# Nanobody design against a Thermotogota DUF3783 domain-containing protein

Target, the DUF3783 domain-containing protein from Thermotogota: MGSENPLVLYYTESEEEKRIVEEFFINYETIDCTGLEEKKLDSIISGEIEKASHKKWSSNHYSFMIFHKMESKEILEILKHIRQVSKSEWIFATTTENNLNWVLKDLLKELIEEHRNMHNIR

Starting nanobody, numbered sequentially along its chain: QVQLVESGGGLVQAGGSLRLSCAASGFTDSLFLMAWFRRAPGKEREFVAAIDADDDSAFYTDSVKGRFTISRDHAKNTVSLQMNSLRPEDTAVYYCATIGKMSLQSYWGQGTRVTVSA

A model of the two together, with the target as the first chain:
């Protein structure tokens, strides 16, 4: 078990979904990753959260939630709740030793590709 | 390509036992969880049990605690669900699921039917 401060990073282009996240996660440490697409994941986690003034990348309407140092049982409960209250398709992930070094947009692109392959390939 | 194949379902009398198995292959992501879900006639799919891929800790829905045991065979890359003291309300199609570690996307098997007769 890590620190008592598990972290939820989220990315959504929907203002409605942002409000749902903010309400549900009021007692959690969260980072809104909108505007941070060009930053490395570990840099965002360490507090480098200066947002870009121009959006260069679109998630194609997918929304993302990335869990850092959160226990698996808690993650499962969160997944269940979000699926009950949200109308959007959220893509969920965790931080790993490997992906902490990725630029955020590259991680999100990989997650989208995996998601599409699962739903387009039997 | 990810493939999950369940086995071990069948017809059993109340009070009896069954052991379900799930063979998993084709993963390119590290595993986060392996799990069993079930769908009873006329109901939504519900969580039954999960096992953490790193430390093998197990979690169960309340209605099966003490009766069901989830376990993992690391040599065979399988997950099993030992179901004891079966009740008619355990009647359902049981689905094996795995969840990737980097990508928390779920991969599902086709399901195996368990019928518990009075």
């Amino acid at each position: 078990m890590g620190s008592e401060n598990p972290l939820v990073l989220y990315y959504t282009e929907s203002e409605e979904e942002k409000r749902i996240v903010e309400e549900f996660f009021i007692n959690y440490e969260t980072i809104d990753c909108t505007g941070l697409e060009e930053k490395k994941l570990d840099s965002i986690i360490s507090g480098e959260i200066e947002k870009a003034s121009h959006k260069k990348w679109s998630s194609n309407h997918y929304s993302f939630m990335i869990f850092h140092k959160m226990e698996s049982k808690e993650i499962l409960e969160i997944l269940k709740h979000i699926r009950q209250v949200s109308k959007s398709e959220w893509i969920f992930a965790t931080t790993t030793e490997n992906n902490l070094n990725w630029v955020l947009k590259d991680l999100l692109k990989e997650l989208i590709e995996e998601h599409r392959n699962m739903h387009n390939i039997r | 390509q990810v493939q999950l194949v369940e086995s071990g379902g069948g017809l059993v009398q109340a009070g009896g036992s069954l052991r379900l198995s799930c063979a998993a292959s084709g993963f390119t992501d590290s595993l986060f969880l392996m799990a069993w879900f079930r769908r009873a006639p006329g109901k939504e799919r519900e969580f039954v049990a999960a096992i953490d891929a790193d430390d093998d800790s197990a979690f169960y829905t309340d209605s099966v605690k003490g009766r069901f045991t989830i376990s993992r065979d690391h040599a065979k890359n399988t997950v099993s669900l030992q179901m004891n003291s079966l009740r008619p309300e355990d009647t359902a199609v049981y689905y094996c699921a795995t969840i990737g570690k980097m990508s928390l996307q779920s991969y599902w098997g086709q399901g195996t039917r368990v019928t518990v007769s009075a």

Every structure and binding outcome here came from prediction, and none was measured.

## Variant 1

L33->R with D52->N was disfavored by the calculation, so the starting design remained the reference. In that design, binder L33 in CDR1 lay against target S72 and L76, and binder D52 in CDR2 hydrogen-bonded to the same serine. The variant could not be placed reliably. Arginine may have suited the nonpolar target L76 poorly, or asparagine may have been a weaker hydrogen-bond acceptor than aspartate.

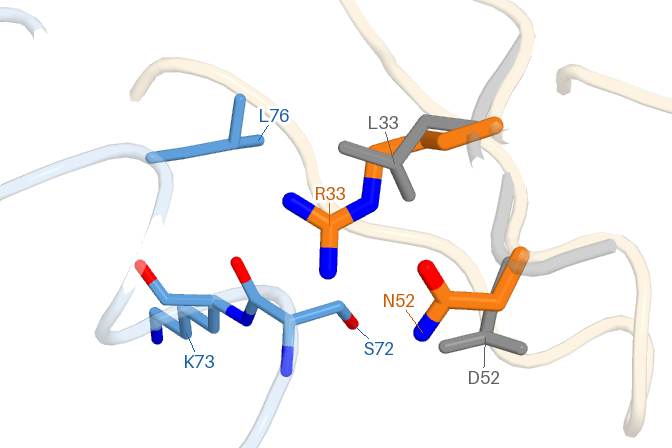
L33->R and D52->N laid onto the earlier pose near target S72, K73 and L76, with old side chains gray, new ones orange and target residues blue. Dashes in these pictures mark polar contacts in a single prediction; the description keeps to bonds found in a majority of the models.

## Variant 2

F32->L with S103->L was favored and became the reference. In CDR1, L32 kept the contacts that phenylalanine had made with target S72 and I75. In CDR3, position 103 traded a hydrogen bond to target E114 for packing against that residue. A glutamate has a nonpolar stem that leucine can cover, which may explain the gain, although neither substitution was tested alone.

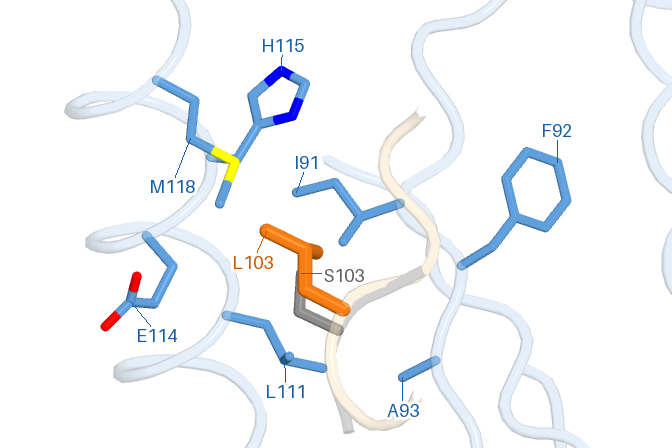
S103->L beside target F92, L111, E114 and M118.

## Variant 3

L103->F with L104->G was strongly disfavored, leaving no dependable model of the complex. Binder L104 had nestled among target strand residues F67, F92, A93 and T94, its backbone hydrogen-bonded to that of F92. Glycine would remove this packing and loosen the loop, while phenylalanine at 103 may have been too bulky beside target E114.

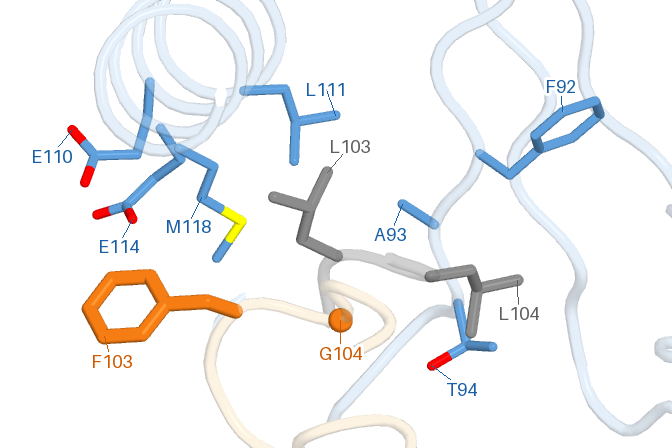
L103->F and L104->G laid onto the earlier pose near target F92, T94 and E114.

## Variant 4

F59->L and L104->Y together were heavily disfavored. In the reference, CDR2 residue F59 rested on target K73 and L76, and leucine would offer them less surface. Tyrosine at 104 would bring a large ring and a hydroxyl into the nonpolar site by target F67 and F92. Both explanations were tentative, since the variant's placement was uncertain.

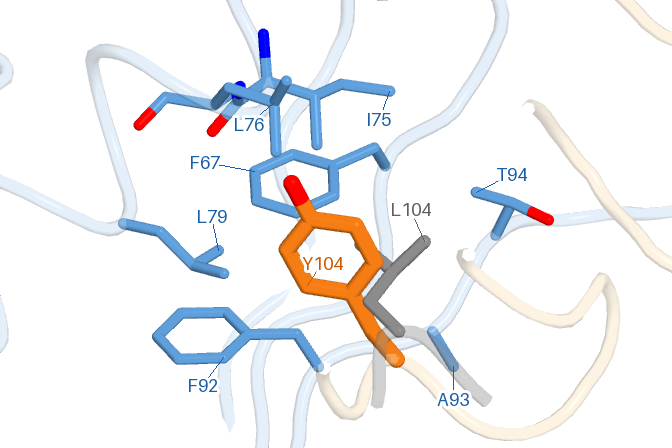
L104->Y among target F67, I75, L79 and F92.

## Variant 5

Combining D52->Y, K101->S and S106->D gave a variant that the calculation strongly disfavored and could not dock convincingly. Tyrosine probably disrupted the hydrogen bond from binder D52 to target S72. Binder K101 had bonded to target T94 through its backbone and leaned on target T96; serine could keep the former role but would have less reach. Binder S106 had made no lasting contact.

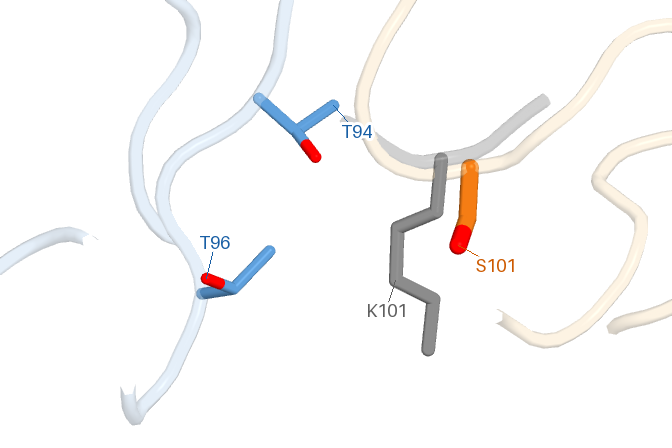
K101->S next to target T94 and T96.

## Variant 6

L32->I, F59->Y and L104->P were disfavored by a wide margin, and no trustworthy pose emerged. Proline lacks an amide hydrogen and restricts the backbone, so it plausibly broke the pairing of binder 104 with target F92. The other substitutions were chemically milder, but both altered side chains touching the target's S72 to L76 helical stretch and may have contributed.

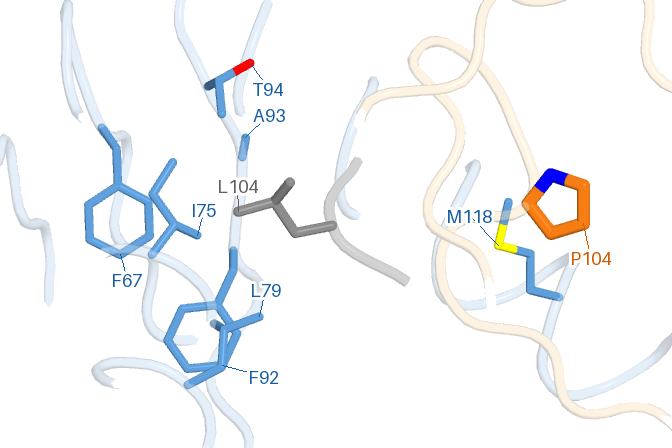
L104->P laid onto the earlier pose near target F67, F92, A93 and T94.

## Variant 7

The pair L33->H and L104->F was strongly disfavored. With no reliable complex, only the reference offered clues. Histidine put a polar ring where binder L33 had touched target S72. Phenylalanine kept position 104 hydrophobic, but its flat, larger side chain may not have fitted the space leucine occupied against target F67 and F92.

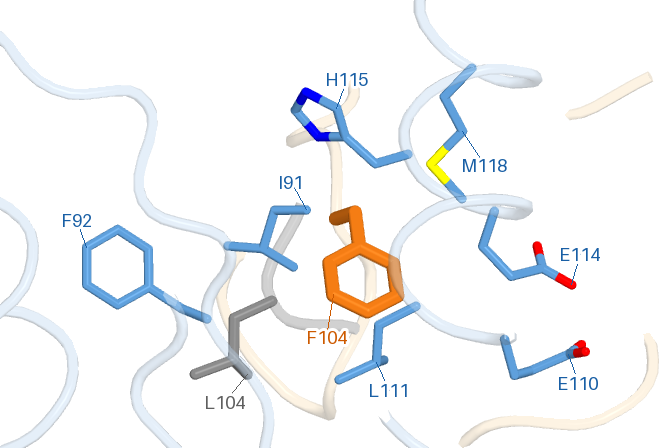
L104->F laid onto the earlier pose, with target I91, F92, L111 and H115.

## Variant 8

With D52->L, L104->M and Q105->Y, the design was heavily disfavored and its binding mode unresolved. The side chain of L52 could not hydrogen-bond to target S72. Methionine replaced the compact branch of binder L104 with a flexible chain, and tyrosine added bulk where binder Q105 had met target M118. Any of these could have been responsible.

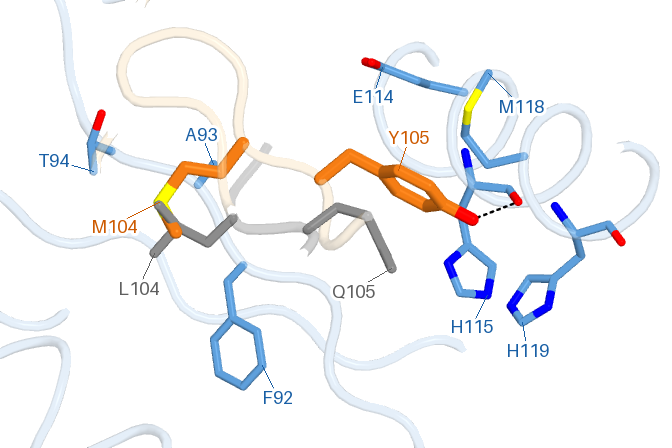
L104->M and Q105->Y near target F92, T94, H115 and M118.

## Variant 9

D29->F with M102->F was strongly favored by the calculation, and both were carried into the new reference. Binder M102 had only grazed the target, whereas F102 packed against target helix residues L107, L111 and E114. It also formed a hydrogen bond between its own backbone and that of target T94, while binder K101 lost the equivalent bond. The rigid ring probably filled this site better. F29 in CDR1 made no persistent contact, but an indirect contribution could not be excluded.

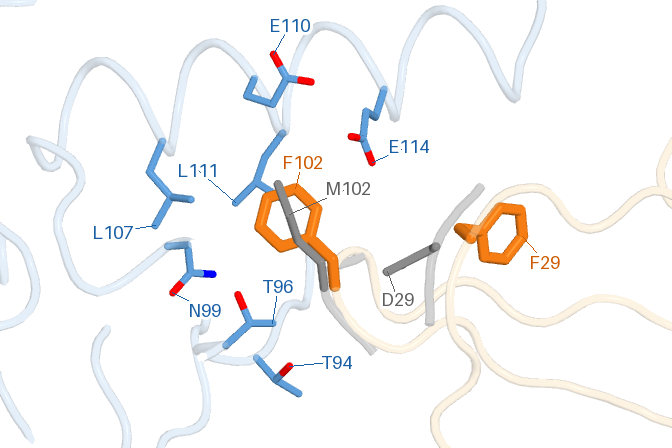
M102->F and D29->F, shown with target T94, L107, L111 and E114.

## Variant 10

D54->S, D55->T and G100->R were neither favored nor disfavored, so the reference stood. CDR2 positions 54 and 55 had no stable hold on the target before or after. In CDR3, R100 gained a salt bridge to target E114 and contact with target M118, and binder L103 now reached target L111. These added contacts did not explain the unchanged outcome.

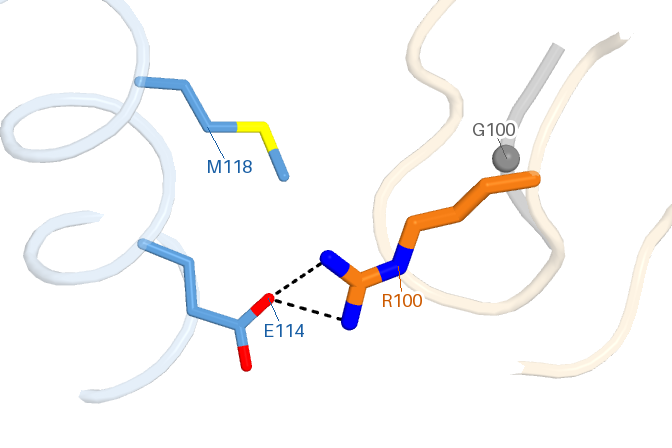
G100->R beside target E114 and M118.

## Variant 11

D55->T, G100->R and S106->A were favored, and this variant became the reference. Binder R100 again paired with target E114, and binder L103 again reached target L111. A backbone hydrogen bond to target T94 shifted from binder K101 to F102. Binder S106 had brushed target R83, while neither A106 nor T55 engaged the target consistently.

Variant 10 had the same salt bridge, so that contact alone did not account for the gain. The difference lay in adding S106->A, retaining binder D54, or both.

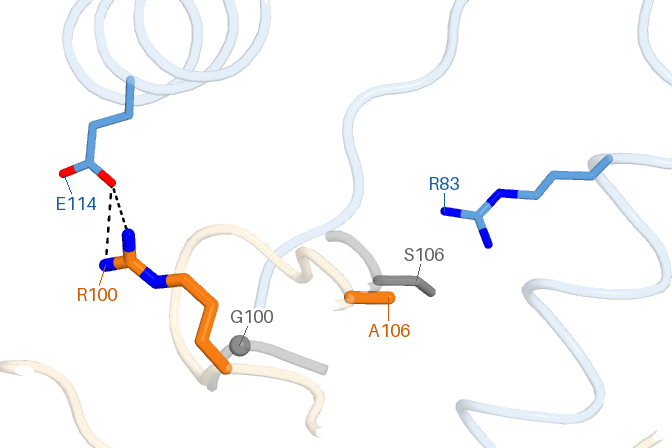
G100->R and S106->A with target R83 and E114.

## Variant 12

L33->F plus Q105->Y was disfavored. Binder F33 touched target L76 as well as S72, and binder Y105 touched target H119 as well as M118. Binder R100 and L103 also gained packing, but binder Y107 lost its contact with target M118. The rings may have disturbed a better arrangement, a reminder that added contacts need not improve a design.

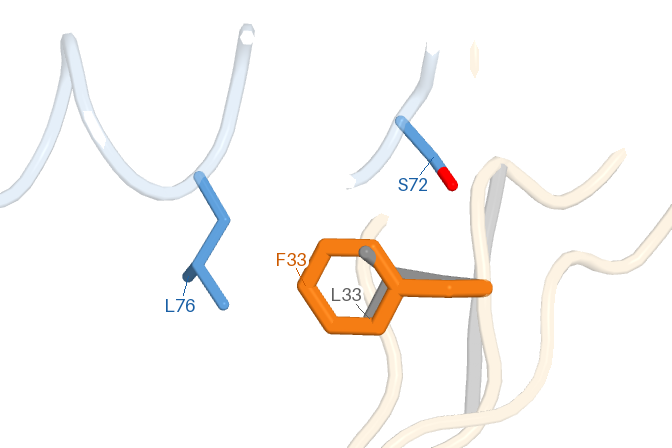
L33->F beside target S72 and L76.

## Variant 13

The set L32->T, R100->D and L103->I was strongly disfavored and yielded no credible pose. Aspartate at 100 would put a negative charge near target E114, where arginine had formed a salt bridge. Threonine offered less nonpolar surface to target I75, and isoleucine changed the shape presented to target L111 and E114. Their effects could not be separated.

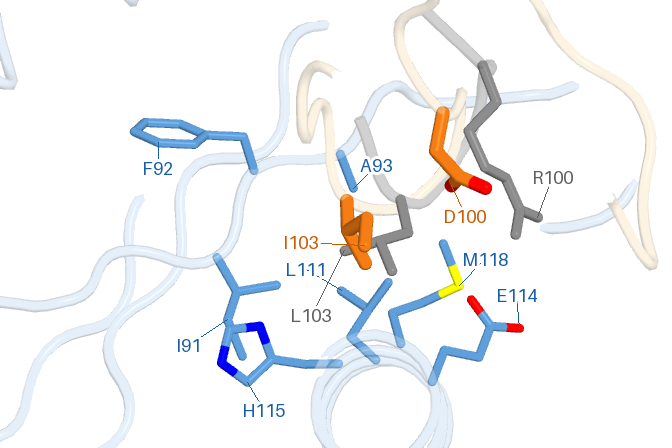
L103->I and R100->D near target L111, E114 and M118.

## Variant 14

L33->T with L104->M was disfavored by a large margin. The complex was too uncertain to assign new contacts. Threonine shortened the side chain that had met target S72, and methionine may have fitted the target strands less snugly than leucine. As in variant 8, L104->M came with another change at the interface, so its own cost was unknown.

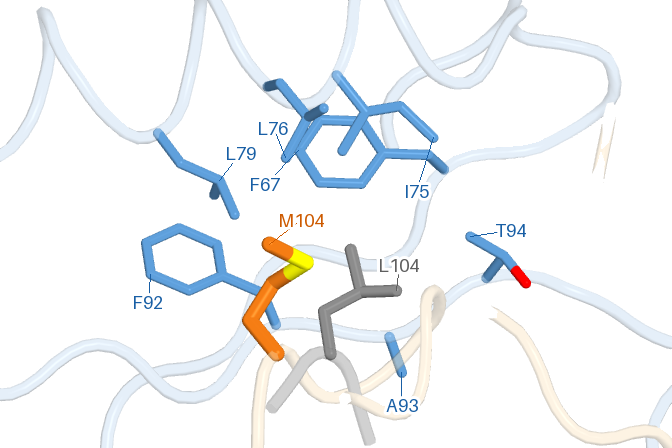
L104->M among target F67, L79, F92 and T94.

## Variant 15

Together, L32->I, R100->A and Y107->R were strongly disfavored. Binder I32 kept contact with target S72 but lost I75, and alanine at 100 removed the salt bridge to target E114. Binder R107 still lay against target M118, now joined by binder L103, and a backbone hydrogen bond to target T94 moved from binder F102 back to K101. Losses on both target helical patches may have added up.

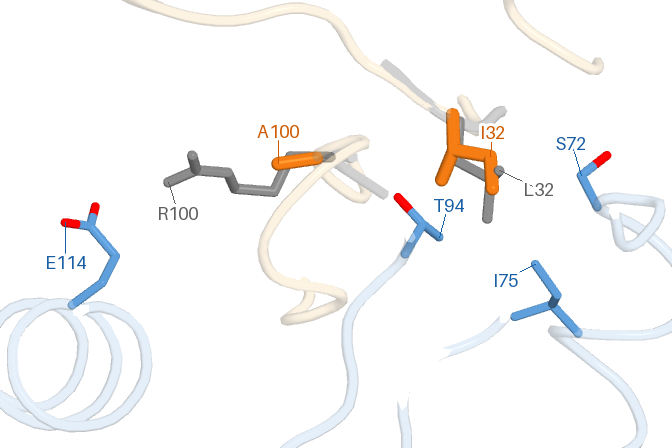
L32->I and R100->A with target S72, I75, T94 and E114.

## Variant 16

R100->W with F102->W was heavily disfavored by the calculation. Binder W100 rested on target M118 instead of pairing with E114. Binder W102 kept the backbone pairing with target T94, but its packing gained target N99 and lost E114, while binder L103 moved from target L111 to M118. The lost charge pair and crowding by the larger rings were both plausible causes.

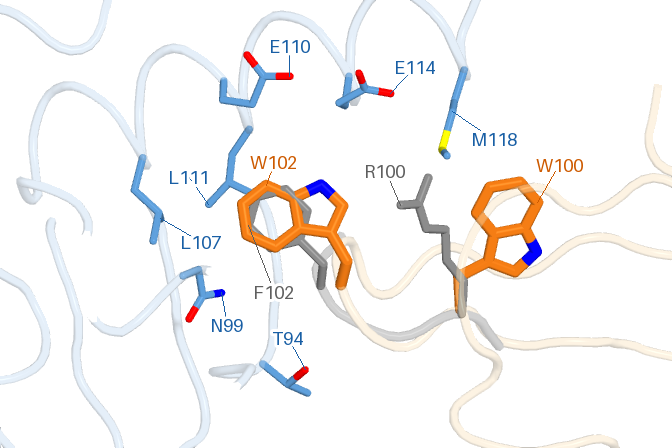
F102->W and R100->W near target N99, L107, E114 and M118.

## Variant 17

R100->T and K101->Q were disfavored as a pair. Binder T100 made no sustained contact, so the salt bridge to target E114 disappeared, as did the packing of binder F102 on that glutamate. Position 101 only skimmed target T94 with either side chain, which made the losses around E114 the likelier explanation.

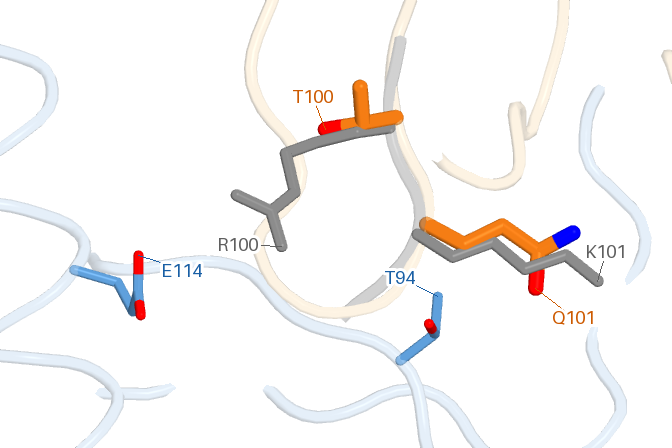
R100->T and K101->Q beside target T94 and E114.

## The best design and what the target wanted

Variant 11 was the best overall and was strongly favored over the start, with a confidently predicted interface. It carried D29->F, F32->L, D55->T, G100->R, M102->F, S103->L and S106->A.

Final sequence: QVQLVESGGGLVQAGGSLRLSCAASGFTFSLLLMAWFRRAPGKEREFVAAIDADTDSAFYTDSVKGRFTISRDHAKNTVSLQMNSLRPEDTAVYYCATIRKFLLQAYWGQGTRVTVSA

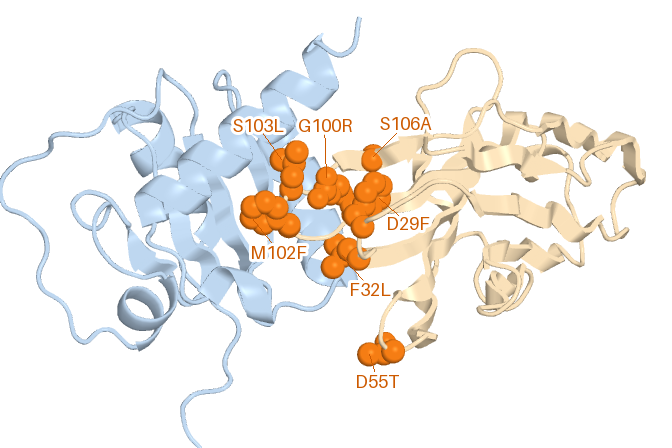
The final complex, with the target pale blue, the binder pale orange and side chains that differ from the start as orange spheres.

The predictions favored a hydrophobic CDR3 core whose backbone paired with target F92 and T94. Binder F102 and L103 covered the target helix around L111 and E114, and binder L104 sat against target F67 and F92. Around this core, the preferred design had arginine at 100 opposite target E114, with binder Q105 and Y107 on target M118. On the target's S72 to L76 stretch, it used leucines at 32 and 33, a hydrogen-bonding aspartate at 52, and phenylalanines at 59 and framework position 47.

The calculation strongly disfavored every variant that replaced binder L104, even with another hydrophobic residue. It also disfavored all that replaced binder L33, D52 or R100, and those with larger rings at 102, 103 or 105. Because substitutions always came in groups, these were patterns rather than isolated effects. Overall, the predictions favored close-fitting nonpolar side chains with the polar contacts preserved, and argued against added bulk that disturbed that fit.